Mutating a nanobody against a bacterial EndoU domain

The target is an EndoU nuclease domain-containing protein from Bacteroidota, and the sequence used may be just one domain of it.

Target sequence: MFPATWSNSKIMHAVSNVAINNQWVQQTGRAGAALTRSGHPVRFVVEGIYEGTKIRVIMTHTEIITAFTIR

Starting nanobody: QVQLVESGGGLVQTGGSLRLSCAASGRTSSIFNMGWFRQAPGKEREFVSSIIWGNGLTFYANSVKGRFTISRDNAKNTVYLQMNSLKAEDTAVYYCAAISISSLFRGPHDNMDYWGQGTQVTVSS

Predicted starting complex, target first:
């Protein structure tokens, strides 16, 4: 639940800001690999705060899969 | 837009080393990820390595891990690929490529936004 006052453009900016400014925590695959052993893209969790809203981003090295607010 | 220019390709013997460079120009502040792909004759283009522009996190294909090192110089908007312990199977045209930040929301895709012209690397016995 992003703030109701945020436009879609603001939400995309907030999510990408969190993704580029916070630590990436690897969820799958071996360190440094682009793919898991089964051939799926390695996933990361990135968490950060943008304008008082805590956001969790799930992504690969080439795309954002999903993002949502957390408490 | 973003333009990518590769340099540093050439002929090298097996076991040798070569360093590729990729200089980015244009709207480089929009770059999220830069990296390298390669294509040998008769084969599909394959991922080699990438680096996340903002945090420096690096990724490698298994076939090059431990032999190739990607790095960046943000002041020069340039990415380097140091290739050591070169093998005949590393012979290919190497392409620099980049993904913009806005393309991260496009959904699943297998194409980069920007590509360089390619530079030939030939590894001989």
């Amino acid at each position: 639940m992003f703030p109701a006052t945020w436009s879609n453009s603001k939400i995309m900016h907030a999510v990408s800001n969190v993704a580029i400014n916070n630590q990436w925590v690897q969820q799958t695959g071996r360190a440094g690999a682009a793919l898991t052993r089964s051939g799926h893209p390695v996933r990361f969790v990135v968490e950060g705060i943008y304008e008082g809203t805590k956001i969790r981003v799930i992504m690969t090295h080439t795309e954002i899969i999903t993002a949502f607010t957390i408490r | 837009q973003v333009q990518l220019v590769e340099s540093g390709g050439g002929l090298v013997q097996t076991g040798g080393s070569l360093r590729l460079s990729c200089a980015a120009s244009g709207r480089t502040s929009s770059i999220f990820n830069m990296g390298w792909f390669r294509q040998a004759p008769g084969k599909e283009r394959e991922f080699v390595s990438s680096i996340i522009w903002g945090n420096g996190l690096t990724f490698y294909a298994n076939s090059v891990k431990g032999r190739f090192t990607i790095s960046r110089d943000n002041a020069k908007n340039t990415v380097y690929l140091q290739m050591n312990s070169l093998k005949a199977e590393d012979t290919a045209v190497y392409y620099c490529a980049a993904i913009s930040i806005s393309s991260l929301f496009r959904g699943p895709h297998d194409n980069m936004d920007y590509w360089g012209q390619g530079t030939q690397v030939t590894v001989s016995s």

The target's site comprises helical residues Met12, Val15, Ser16 and Ile20, strand residues Phe44, Met59, Glu63 and Ile64, and loop residues Trp24, Ala31 to Leu35, His61 and Thr62. Numbering is sequential along each chain, without an antibody scheme. All structures and binding effects here are computed, not measured. Each variant is made from, and compared with, the current lead, initially the starting nanobody.

1. Problem: How does F59I/F105L/P108M fare against the current lead? Solution: Far worse, in the prediction, with no reliable binding arrangement. In the lead, CDR2's Phe59 rests against target Ala34, Phe44 and His61, while CDR3's Phe105 covers target Met12, Val15, Ser16 and Ile64, and its Pro108 grazes target Glu63. Smaller aliphatic side chains may fill the two aromatic sites poorly.

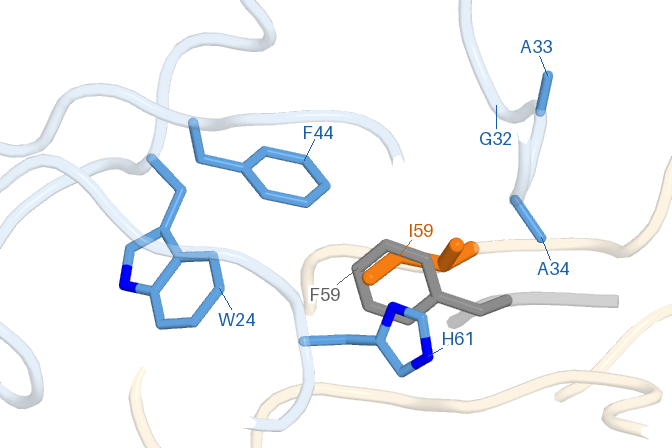
F59I near target Ala34, Phe44 and His61, with the old side chain gray, the new one orange and target residues blue. Only one of the repeated predictions is pictured each time, with dashes for its possible hydrogen bonds; the discussion ignores those that don't recur across predictions.

2. Problem: Is binding impaired by N55G/L104F? Solution: Yes, predicted binding is severely impaired, and no dependable complex emerges. CDR2's Asn55 only brushes target Trp24, but CDR3's Leu104 lies against target Thr62, Glu63 and Ile64, with a backbone-to-backbone hydrogen bond to Ile64. A bulkier ring might disturb that pairing, although glycine could also loosen CDR2.

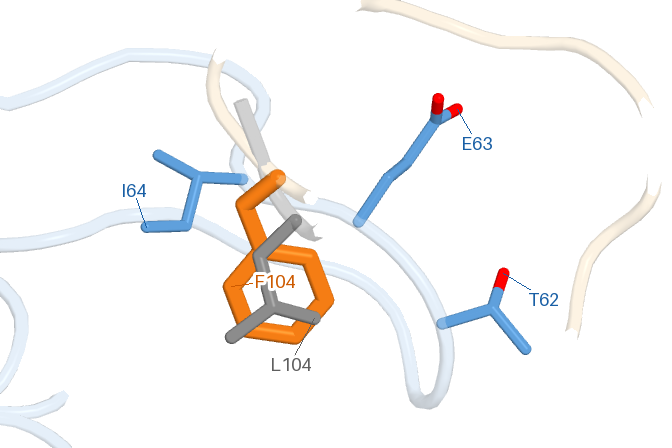
L104F beside target Thr62, Glu63 and Ile64.

3. Problem: Is the effect of N33Q on affinity enhancing, neutral or detrimental? Solution: Strongly detrimental, as modelled. CDR1's Asn33 hydrogen-bonds to the backbone of target His61, whereas the variant cannot be placed with confidence. Glutamine keeps the amide but adds a methylene, so there may be no room for extra length.

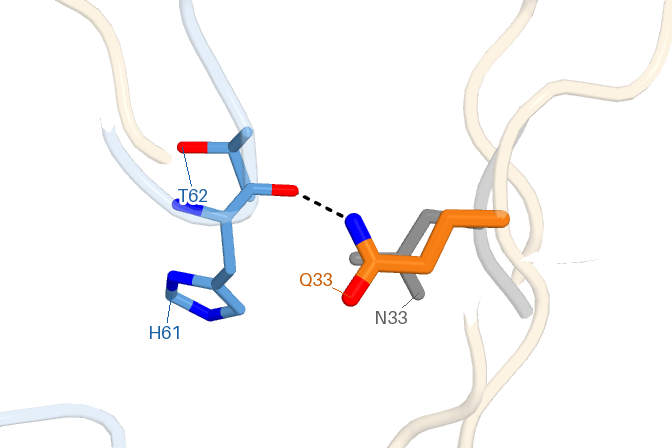
N33Q beside target His61 and Thr62.

4. Problem: Is I52W/F105A worse at binding than the current lead? Solution: Yes, it is predicted to be much worse, with no credible placement. CDR2's Ile52 fits against target Trp24 and His61, where tryptophan could be too large. Alanine, meanwhile, removes the binder's Phe105 ring from a mostly hydrophobic patch. Either mutation might suffice.

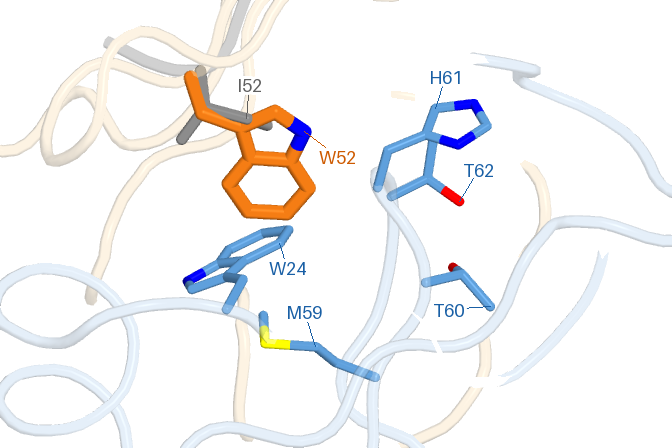
I52W near target Trp24, Met59 and His61.

5. Problem: Can we order S50N/G107Y without worrying about losing binding? Solution: By the prediction, yes: binding should improve. CDR2's Asn50 hydrogen-bonds to target His61 as serine did, and CDR3's Tyr107 skims target Glu63 as glycine did. Binder Leu57, Leu104 and Phe105 even lose touch with target Phe44, Thr62 and Ser16, respectively, so the contacts do not explain the gain. Both mutations enter the current lead.

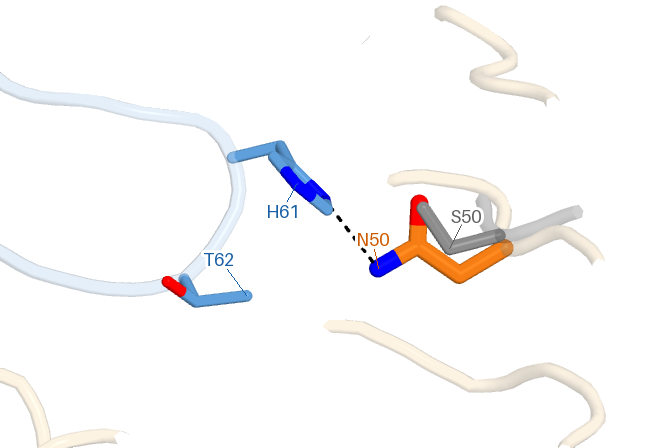
S50N beside target His61 and Thr62.

6. Problem: How does F32I/N50P/F59H compare with the current lead? Solution: Its predicted binding is far poorer, and its position uncertain. CDR1's Phe32 normally nestles against target Ile20, Trp24 and Met59, which isoleucine may cover less well. Proline cannot supply the hydrogen bond from binder Asn50 to target His61, and histidine makes binder position 59 more polar. All three could contribute.

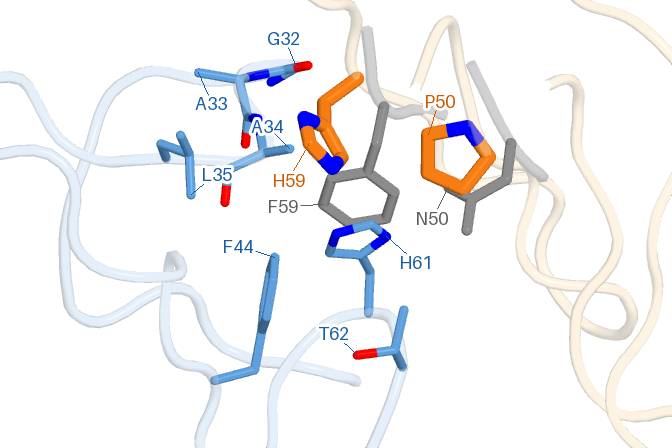
F59H and N50P, overlaid on the earlier design's pose, near target Ala34, Phe44 and His61.

7. Problem: Does N50S/T58K/L104F impair binding? Solution: Yes, heavily, according to the model, which finds no convincing complex. Serine at binder position 50 has already bonded to target His61 in the starting design, and CDR2's Thr58 scarcely meets target Gly32. Suspicion falls on L104F, which again enlarges the residue paired with target Ile64, but it is not tested alone.

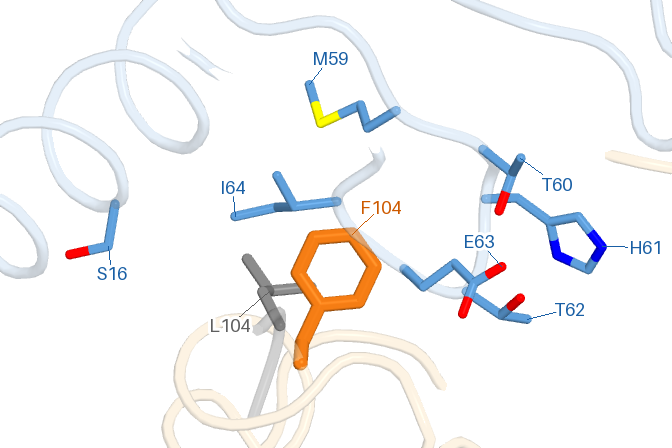
L104F near target Thr62, Glu63 and Ile64.

8. Problem: Should we class G54S as enhancing, neutral or detrimental? Solution: Enhancing, by computation. CDR2's Gly54 has no lasting contact with the target, whereas Ser54 sits against target Ile20 and hydrogen-bonds to its backbone. A small hydroxyl side chain seems to add an anchor without crowding. This single mutation joins the current lead.

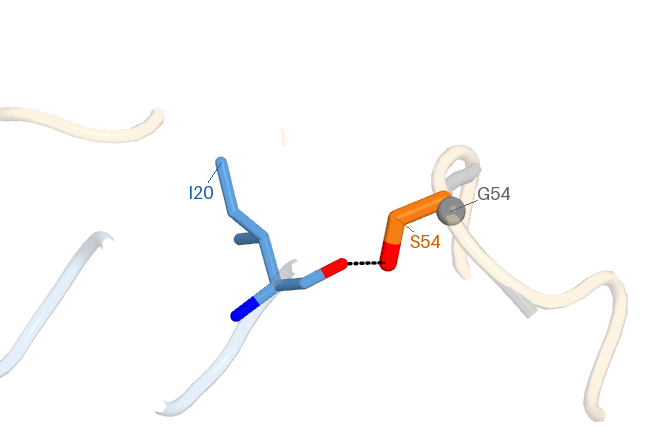
G54S beside target Ile20.

9. Problem: Does F32H/Y107N bind worse than the current lead? Solution: Yes, far worse in the model, with no trustworthy arrangement. Binder Phe32 now contacts target Thr62 as well as Ile20, Trp24 and Met59, and a polar imidazole probably suits this largely greasy surface less. Binder Tyr107 has only a marginal contact with target Glu63, but its loss may matter too.

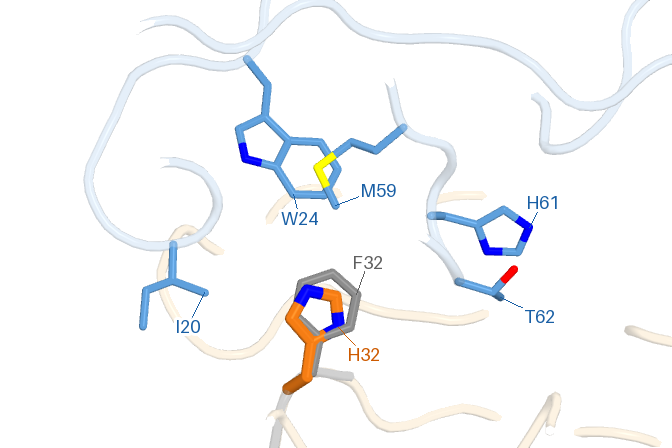
F32H, overlaid on the earlier design's pose, near target Ile20, Trp24 and Met59.

10. Problem: Is I101Q safe to order without losing binding? Solution: No, binding is expected to drop. CDR3's Ile101 leans on target Ile20, and glutamine does too. The contact survives, but a polar amide is presumably a poorer partner for that hydrocarbon side chain.

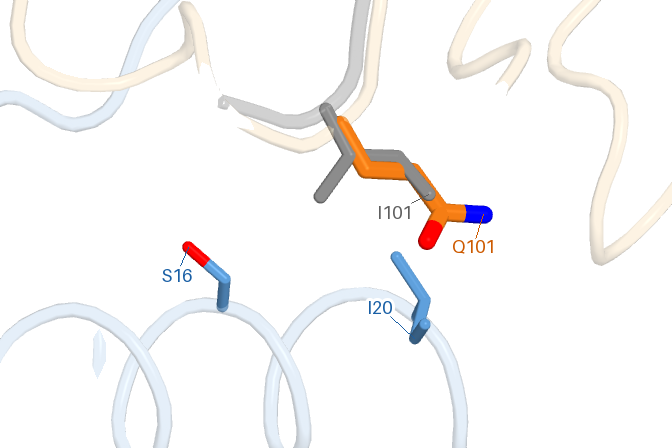
I101Q beside target Ser16 and Ile20.

11. Problem: How does L104N/F105M fare against the current lead? Solution: Much worse, as predicted, and without a settled binding mode. Binder Leu104 and Phe105 both meet target Ile64, with Phe105 also reaching target Met12 and Val15. Asparagine could in principle keep the backbone hydrogen bond, but it gives up nonpolar surface, while methionine trades a rigid ring for a flexible chain.

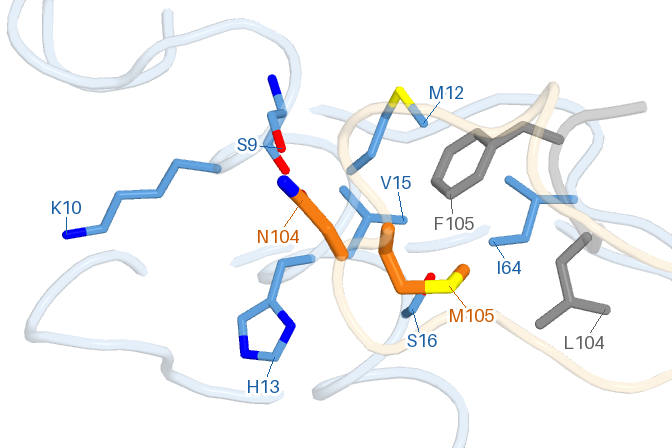
F105M and L104N, overlaid on the earlier design's pose, near target Met12, Val15 and Ile64.

12. Problem: Is binding impaired by F32Y/F105L? Solution: Yes, the computed loss is large, and the placement unreliable. Tyrosine adds a hydroxyl where binder Phe32 meets target Ile20, Trp24 and Met59. Leucine shrinks binder position 105 against target Met12, Val15 and Ile64. Both look conservative, so at least one site appears very selective.

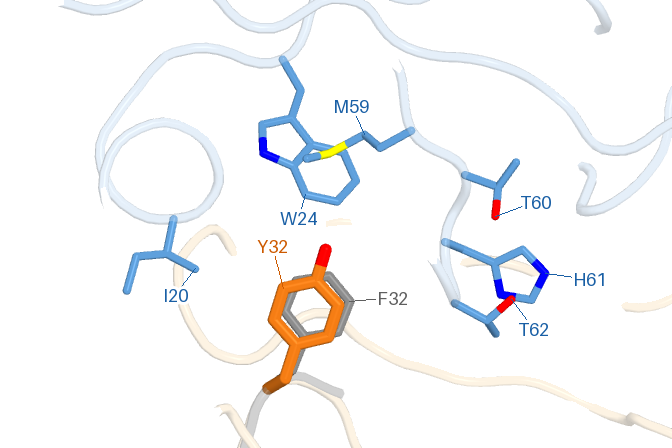
F32Y near target Ile20, Trp24 and Met59.

13. Problem: Is L57I enhancing, neutral or detrimental for affinity? Solution: About neutral, in the prediction. CDR2's Leu57 lies against target Trp24, and isoleucine keeps that contact. The indole apparently accepts either branching pattern. The current lead retains leucine.

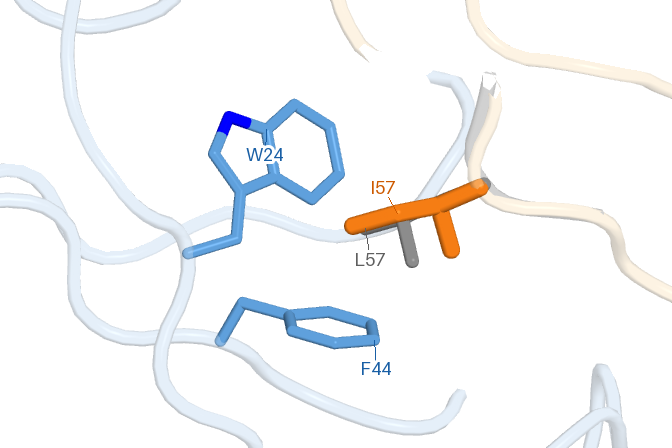
L57I near target Trp24 and Phe44.

14. Problem: Is F32K/N50Y/N55I a worse binder than the current lead? Solution: Yes, by a wide predicted margin, with no believable complex. Lysine brings charge to the hydrophobic seat of binder Phe32, and tyrosine puts a large ring where binder Asn50 bonds to target His61. Both seem likelier causes than replacing binder Asn55, which hardly reaches target Trp24.

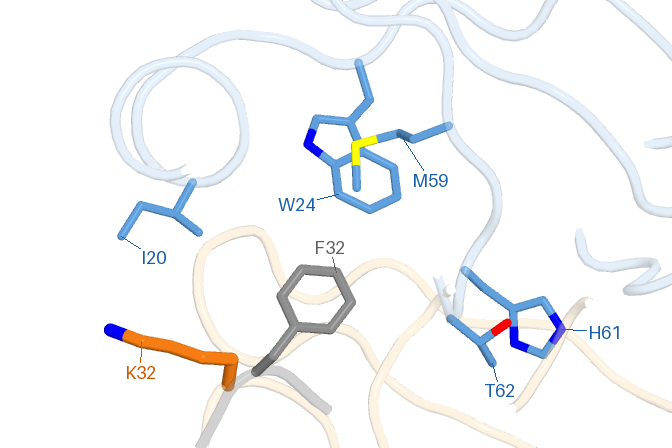
F32K, overlaid on the earlier design's pose, near target Ile20, Trp24 and Met59.

15. Problem: Can we order I31T/N33S/I99Q without fear of losing binding? Solution: Yes, the model expects binding to improve. CDR3's Gln99 keeps isoleucine's contact with target Thr62 and adds a hydrogen bond to its backbone. In CDR1, position 31 makes no steady contact before or after, and Ser33 gives up asparagine's bond to the target His61 backbone, which binder Asn50 now engages. Binder Phe105 regains target Ser16 and Pro108 settles against target Glu63, while Ile52 leaves target His61. The rearranged hydrogen bonds may explain the gain, though no mutation is isolated. All three pass into the current lead.

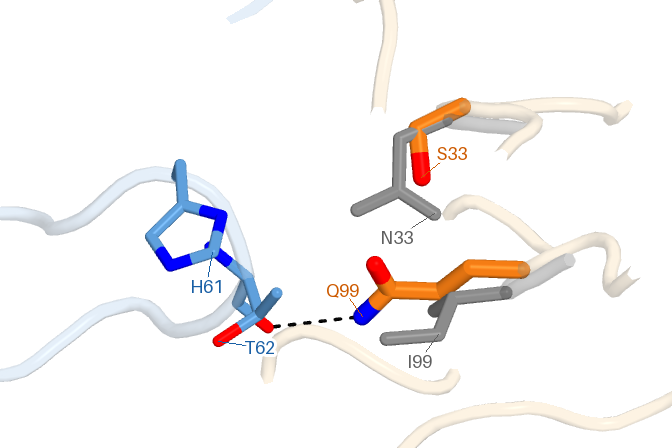
I99Q and N33S beside target His61 and Thr62.

16. Problem: How does F59R measure up to the current lead? Solution: It is predicted to fare far worse, with no secure position on the target. This time binder Phe59 changes alone. Its ring fits among target Ala34, Phe44 and His61, and a long, charged arginine probably cannot reproduce that flat, nonpolar fit.

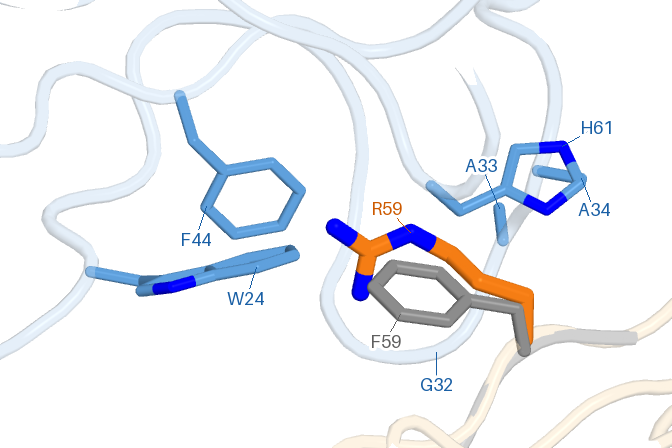
F59R, overlaid on the earlier design's pose, near target Ala34, Phe44 and His61.

17. Problem: Does I52H/N55R/F59Y impair binding? Solution: Yes, greatly, as computed, and the complex is left uncertain. Histidine replaces binder Ile52's hydrocarbon contact with target Trp24, and arginine adds charge at binder position 55 nearby. Tyrosine preserves the ring at binder position 59, but its hydroxyl may not fit. Their effects cannot be separated.

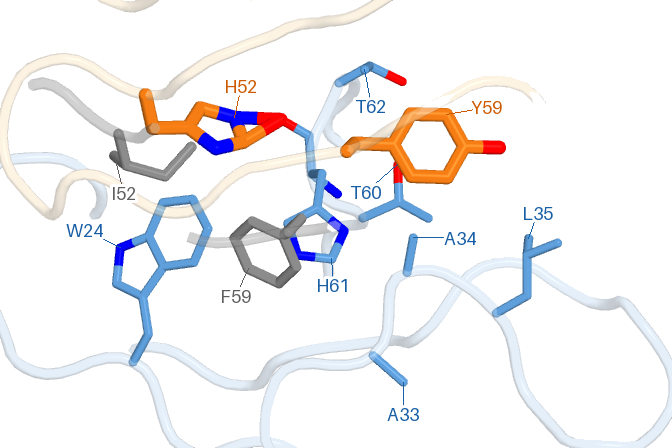
F59Y and I52H near target Trp24, Ala34 and His61.

18. Problem: Is N50S/N55G/S100D enhancing, neutral or detrimental? Solution: Strongly detrimental in the prediction, and the nanobody shifts on the target. Binder Ser50 bonds to the target Thr62 backbone, replacing Asn50's bonds to target His61. Binder Gly55 brushes target Ser16 and Ile20 instead of Trp24, and CDR3's Asp100, like serine, finds no steady partner. Binder Tyr60 loses its backbone bond to target Ala34, while Phe105 and Pro108 leave target Ser16 and Glu63. With binder Asn33 already gone, Asn50 may have become harder to spare.

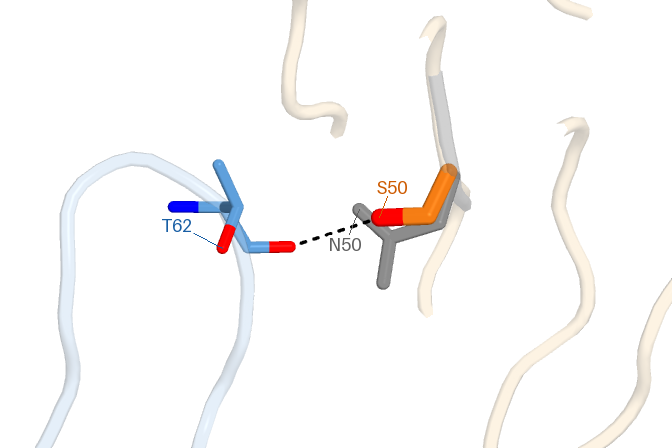
N50S beside target Thr62, with the old binder overlaid on the new pose.

The best design overall is variant 15, carrying I31T/N33S/S50N/G54S/I99Q/G107Y. It has a confidently modelled interface and is predicted to bind far better than the start.

Final nanobody: QVQLVESGGGLVQTGGSLRLSCAASGRTSSTFSMGWFRQAPGKEREFVSNIIWSNGLTFYANSVKGRFTISRDNAKNTVYLQMNSLKAEDTAVYYCAAQSISSLFRYPHDNMDYWGQGTQVTVSS

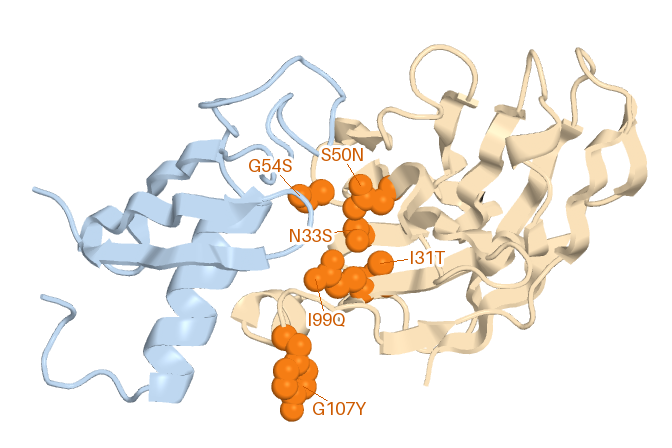
The final complex, with the target pale blue, the binder pale orange and side chains that differ from the start as orange spheres.

What does this target want? The predictions favor phenylalanine at three binder positions: 32 against target Ile20, Trp24 and Met59; 59 against target Ala34, Phe44 and His61; and 105 against target Met12, Val15, Ser16 and Ile64. Every variant replacing one does far worse, although only position 59 is changed alone. They also favor aliphatic binder residues: Ile52 and either leucine or isoleucine at 57 against target Trp24, Ile101 against target Ile20, and Leu104 against target Ile64.

The favored polar residues reach the target's backbone: binder Asn50 at His61, Ser54 at Ile20 and Gln99 at Thr62, where binder Asn111 also bonds. The nanobody's framework completes the interface, with Phe47 against target Ala34 and His61, and Tyr60 and Lys65 bonding to the backbone of the target loop from Ala31 to Ala34.

The predictions disfavor charged or polar replacements at the hydrophobic contacts, glutamine at binder position 33 and, less certainly, bulky rings at binder positions 50, 52 and 104.